User: The target is kasugamycin N-acetyltransferase AAC(2')-IIb from Paenibacillaceae.

Target sequence: MQINNNLGGGATHSNEKENPETNLMSSYKLMNMHAEALFTHDDKMRLRSINEPWPGERPAPRFFLGRTMDGKTIWRYRYDVPSSVVEQLESLIKVEPAIRDIHATPKHYESYMSLLHAEQFTMGPCYHVPDTYLADASSEKTVTITKENITKWDCSGFEWLASEIEYAQPCVAIVHHEQIVSLCRSVRISCHAHEAGLETLHDFRGQGYAAHVVASWAQAVRRIGAIPLYSTFCDNFSSQRVATKANLPIYGVNFTIR

Starting nanobody, numbered sequentially: EVQLVESGGGLVQPGGSLRLSCAASGFTFSDSIMSWVRQAPGKGLEWVATIYQSPSGIDYVDSVKGRFTISRDNAKKSLYLQMNSLRAEDTAVYYCAALKQTNDWLFLTIVYRGQGTLVTVSS

Expert: All structures and binding effects here are a model's predictions, plausible but unmeasured.

User: In the binder's CDR3, Lys100 forms a salt bridge with target Glu199, and Gln101 rests against target Phe233. In what direction, if any, would changing lysine 100 to arginine and glutamine 101 to phenylalanine move binding?

Expert: Downward, by prediction. The variant has no reliable modelled placement, and the two effects cannot be separated. The starting design remains our template.

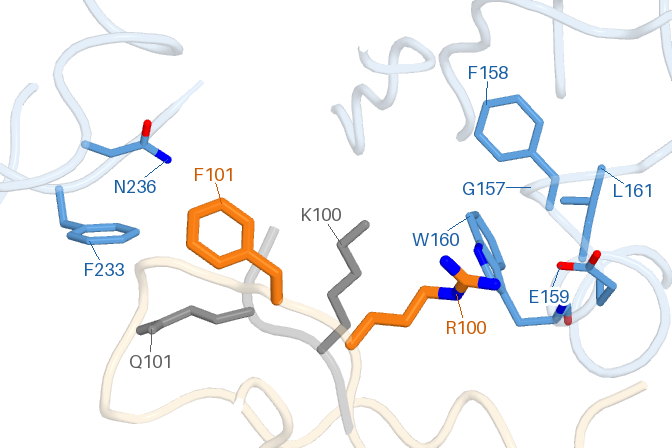
Lysine 100 to arginine and glutamine 101 to phenylalanine, overlaid on the template's pose near target Trp160 and Phe233, with old side chains gray, new ones orange and target residues blue. Each close-up shows one of several predicted models, with close polar atoms joined by dashes; only those that persist from model to model count as bonds in the text.

User: Binder Asp104 touches target Val187 and pairs with target Arg188. If we change aspartate 104 to tyrosine, do we lose affinity?

Expert: Yes, predicted affinity falls. No convincing binding arrangement emerges; the ring may be too bulky here.

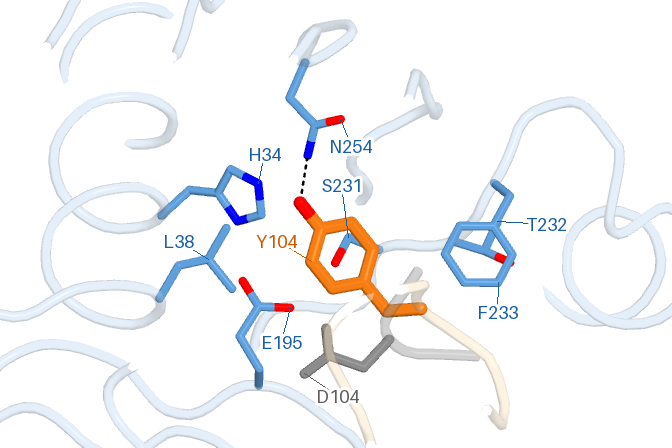
Aspartate 104 to tyrosine, with target Leu38, Glu195 and Ser231.

User: Binder Thr102 only grazes target Arg185, Gly197, Glu199, Phe233 and Asn236. Before I order threonine 102 to tryptophan, does it hurt binding?

Expert: Yes, binding is expected to suffer. The pose is uncertain, but those light contacts may outline a space too small for tryptophan.

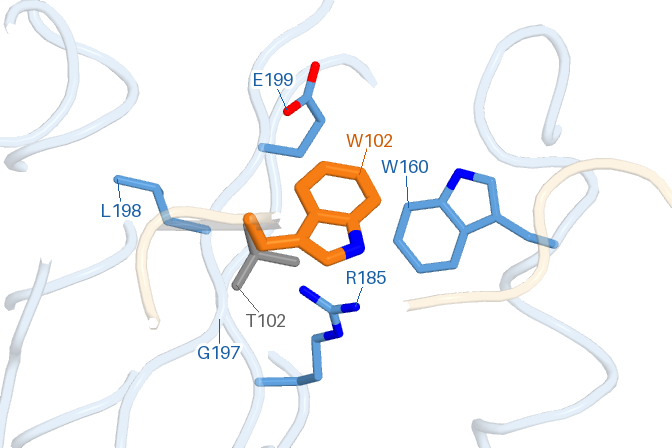
Threonine 102 to tryptophan, with target Arg185, Gly197 and Glu199.

User: Binder Asn103 hydrogen-bonds to the target backbone at Ala196, Leu198 and Ser231, and contacts target Tyr230 and Thr232. Binder Phe107 lies against target Arg188. Which way, if any, would asparagine 103 to arginine plus phenylalanine 107 to glycine move binding?

Expert: Downward in the prediction, with no dependable pose. Losing asparagine's hydrogen bonds could explain it, though either change might be responsible.

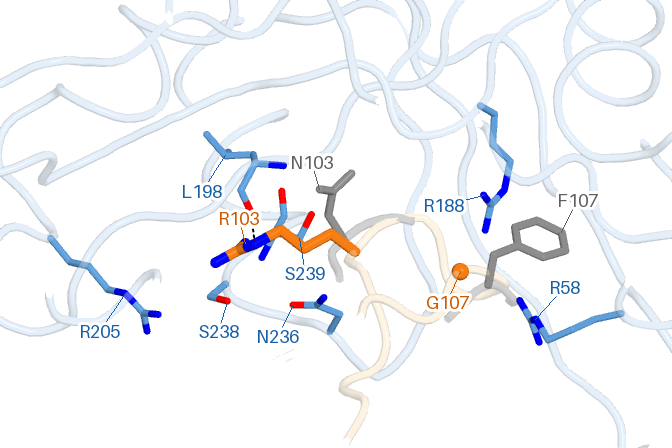
Asparagine 103 to arginine and phenylalanine 107 to glycine, with target Arg188, Leu198 and Asn236.

User: If we change asparagine 103 to threonine and aspartate 104 to tyrosine, replacing the side chains behind those hydrogen bonds and the bridge to target Arg188, do we lose affinity?

Expert: Yes, computed affinity falls, and the placement is unclear. Tyrosine is already unfavorable alone, so this says little about threonine.

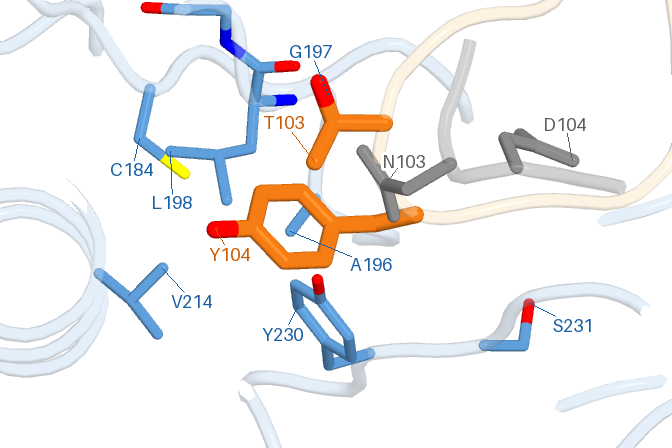
Asparagine 103 to threonine and aspartate 104 to tyrosine, overlaid on the template's pose near target Ala196, Leu198 and Tyr230.

User: Before I order asparagine 103 to isoleucine alone, replacing the amide that holds the target backbone, does it hurt binding?

Expert: Yes, predicted binding suffers. There is no trustworthy pose, but isoleucine's side chain cannot hydrogen-bond, which suggests that the amide matters.

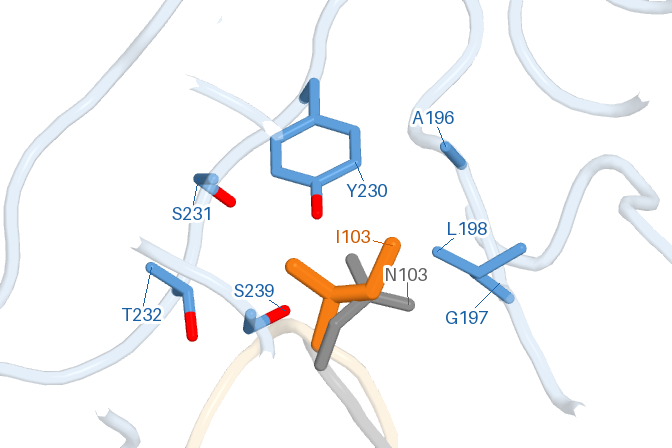
Asparagine 103 to isoleucine, with target Ala196, Leu198 and Ser231.

User: Binder Leu108 leans on target Arg58, and binder Val111 on target Trp160. In what direction, if any, would leucine 108 to valine and valine 111 to glutamine move binding?

Expert: Downward, as modelled, without a settled placement. Shortening one side chain and making the other polar may weaken nonpolar packing, but neither change is isolated.

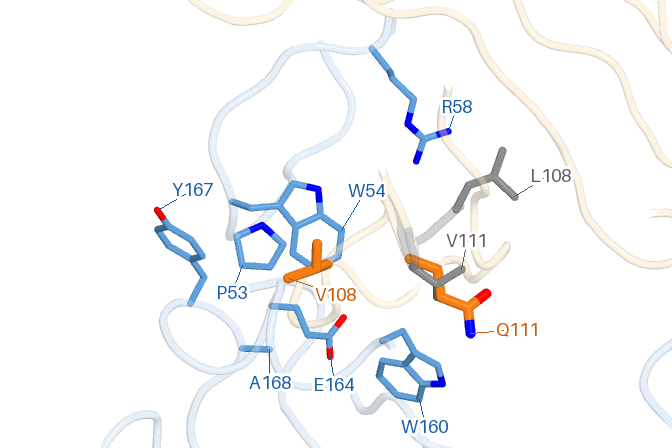
Leucine 108 to valine and valine 111 to glutamine, overlaid on the template's pose near target Arg58 and Trp160.

User: Back to binder Asp104, beside target Val187 and bridged to target Arg188. If we change aspartate 104 to serine, do we lose affinity?

Expert: No, we gain predicted affinity, and this becomes the template. Ser104 hydrogen-bonds to the backbone of target Ala196, and binder Trp105 gains a backbone bond with target Ser231. Binder Asn103 releases both those partners and target Tyr230, settling against target Leu198. Given tyrosine's result, a small polar residue seems to fit best, even without the salt bridge.

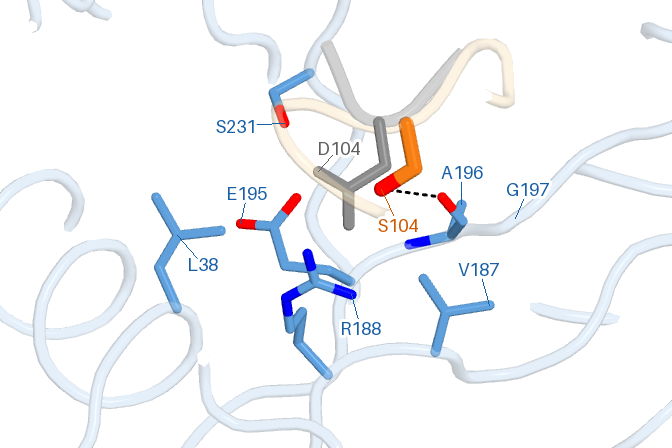
Aspartate 104 to serine, with target Val187, Arg188 and Ala196.

User: Binder Trp105 nestles among target Leu38, Thr122, Ser231, Thr232, Phe233, Asn254 and Thr256. Before I order tryptophan 105 to leucine, does it hurt binding?

Expert: No, it's predicted to be essentially neutral, and the template keeps tryptophan. Leucine touches target Phe233, and its backbone bonds to target Arg188. Binder Asn103 regains its earlier contacts while Ser104 loses its bond, a rearrangement that may offset the lost packing.

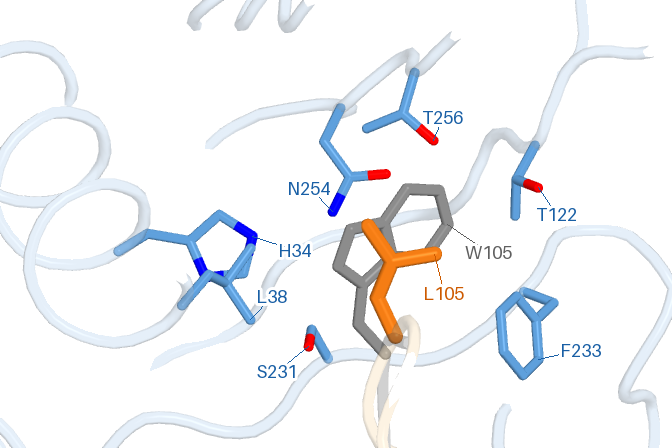
Tryptophan 105 to leucine, with target Leu38, Phe233 and Asn254.

User: In CDR2, Tyr52 lies against target Arg258 and hydrogen-bonds to it, while binder Ser56 brushes target Gln120. Which way, if any, would tyrosine 52 to tryptophan and serine 56 to threonine move binding?

Expert: Neither; predicted binding stays put, as does the template. Trp52 keeps the packing without the hydrogen bond, Thr56 remains peripheral, and binder Trp105 adds a backbone bond to target Arg188. Tyrosine's hydroxyl may be dispensable.

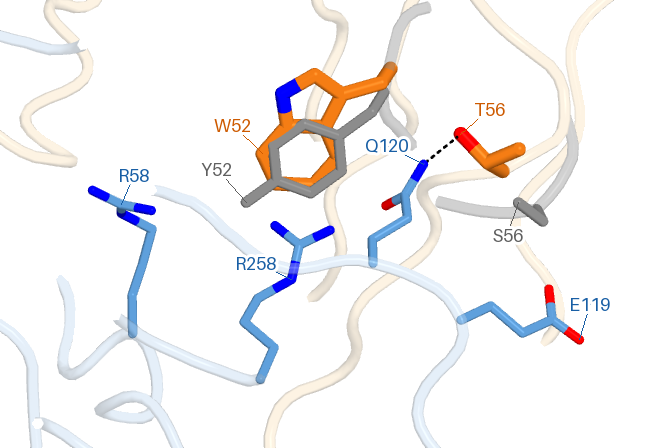
Tyrosine 52 to tryptophan and serine 56 to threonine, with target Gln120 and Arg258.

User: Binder Phe107 now covers target Val187 and Arg188. If we change phenylalanine 107 to aspartate, do we lose affinity?

Expert: Yes, predicted affinity falls sharply, leaving no credible pose. Aspartate probably sacrifices packing while bringing negative charge near target Glu52 and Glu164.

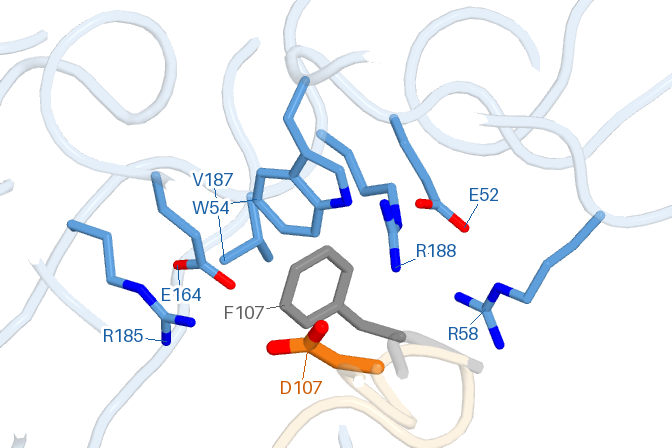
Phenylalanine 107 to aspartate, with target Glu52, Glu164, Val187 and Arg188.

User: Gly57 in CDR2 has no consistent target contact. Before I order glycine 57 to aspartate, does it hurt binding?

Expert: No, it's predicted to help, and the template takes it on. Asp57 forms a salt bridge with target Arg258, the likely reason for the gain. Binder Asn103 also trades packing against target Leu198 for a hydrogen bond to target Asn236.

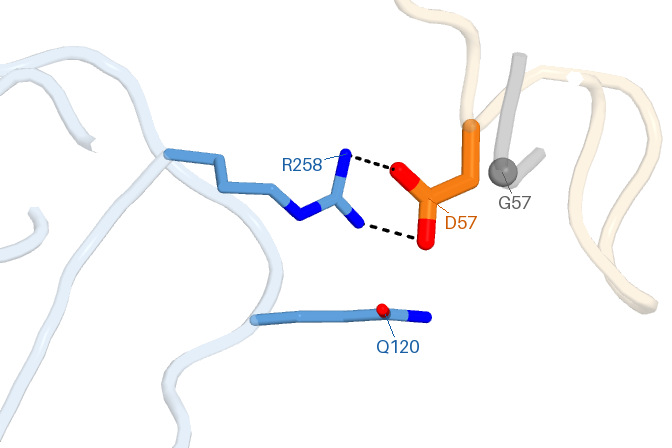
Glycine 57 to aspartate, with target Gln120 and Arg258.

User: Binder Tyr52 rests on target Arg258, and binder Phe107 on target Val187 and Arg188. In what direction, if any, would tyrosine 52 to phenylalanine and phenylalanine 107 to lysine move binding?

Expert: Strongly upward in the prediction, making this the template. Phe52 keeps its packing. Lys107 still touches target Val187 and bridges to target Glu52 and Glu164, despite target Arg185's positive charge nearby. Binder Lys65, Asn103 and Thr109 gain contacts with target Asp80, Glu199 and Trp160, respectively, while binder Trp47 leaves target Pro59. Charge pairing at 107 would fit aspartate's opposite result, but lysine's share is not isolated.

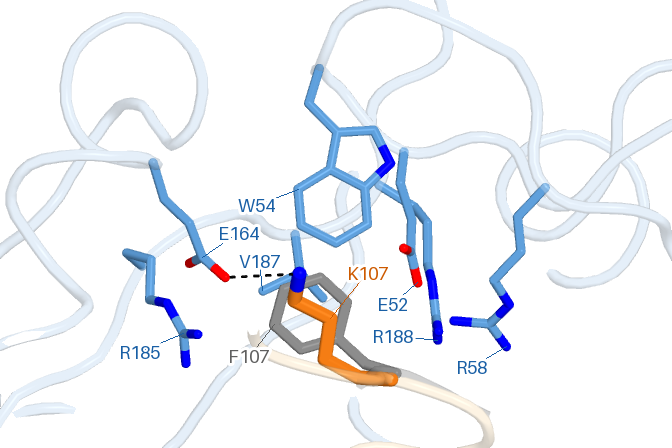
Phenylalanine 107 to lysine, with target Glu52, Glu164, Arg185 and Val187.

User: Binder Phe52 sits against target Arg258. If we change phenylalanine 52 to tryptophan, do we lose affinity?

Expert: No, computed affinity is kept, and the template is unchanged. Tryptophan meets the same arginine, and binder Trp105 adds contact with target Thr232. Either ring apparently serves.

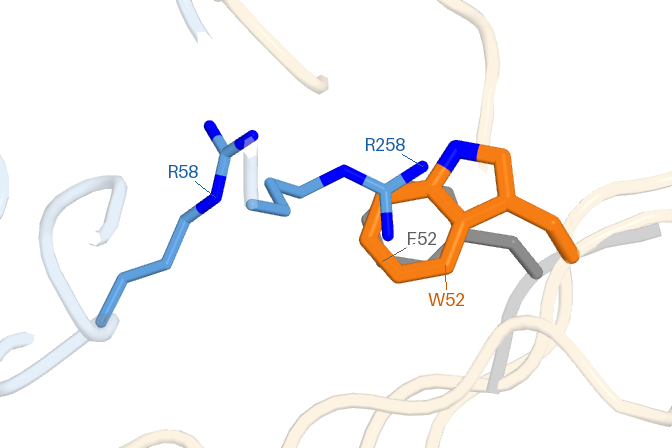
Phenylalanine 52 to tryptophan, with target Arg58 and Arg258.

User: Which design is best overall, and what does this target want?

Expert: The best carries tyrosine 52 to phenylalanine, glycine 57 to aspartate, aspartate 104 to serine and phenylalanine 107 to lysine. Its interface is confidently modelled, and its predicted binding is far better than the start's.

Its sequence: EVQLVESGGGLVQPGGSLRLSCAASGFTFSDSIMSWVRQAPGKGLEWVATIFQSPSDIDYVDSVKGRFTISRDNAKKSLYLQMNSLRAEDTAVYYCAALKQTNSWLKLTIVYRGQGTLVTVSS

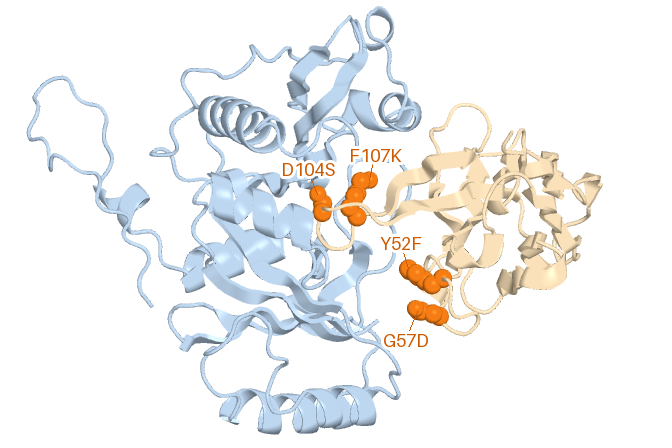
The whole final complex, with the target pale blue, the binder pale orange and side chains differing from the start as orange spheres.

The predictions favor an interface carried by CDR3: asparagine at 103 and a small polar serine at 104 to hydrogen-bond with the target backbone, and probably a positive charge at 107 for target Glu52 and Glu164. Binder Trp105 packs broadly, though leucine does about as well. In CDR2, they favor surrounding target Arg258 with an aromatic ring at 52 and aspartate at 57, alongside the existing Asp59.

They disfavor tryptophan at 102, isoleucine at 103, tyrosine at 104 and especially aspartate at 107. Binder positions 100, 101, 108 and 111 look safest unchanged, though that evidence comes only from paired changes.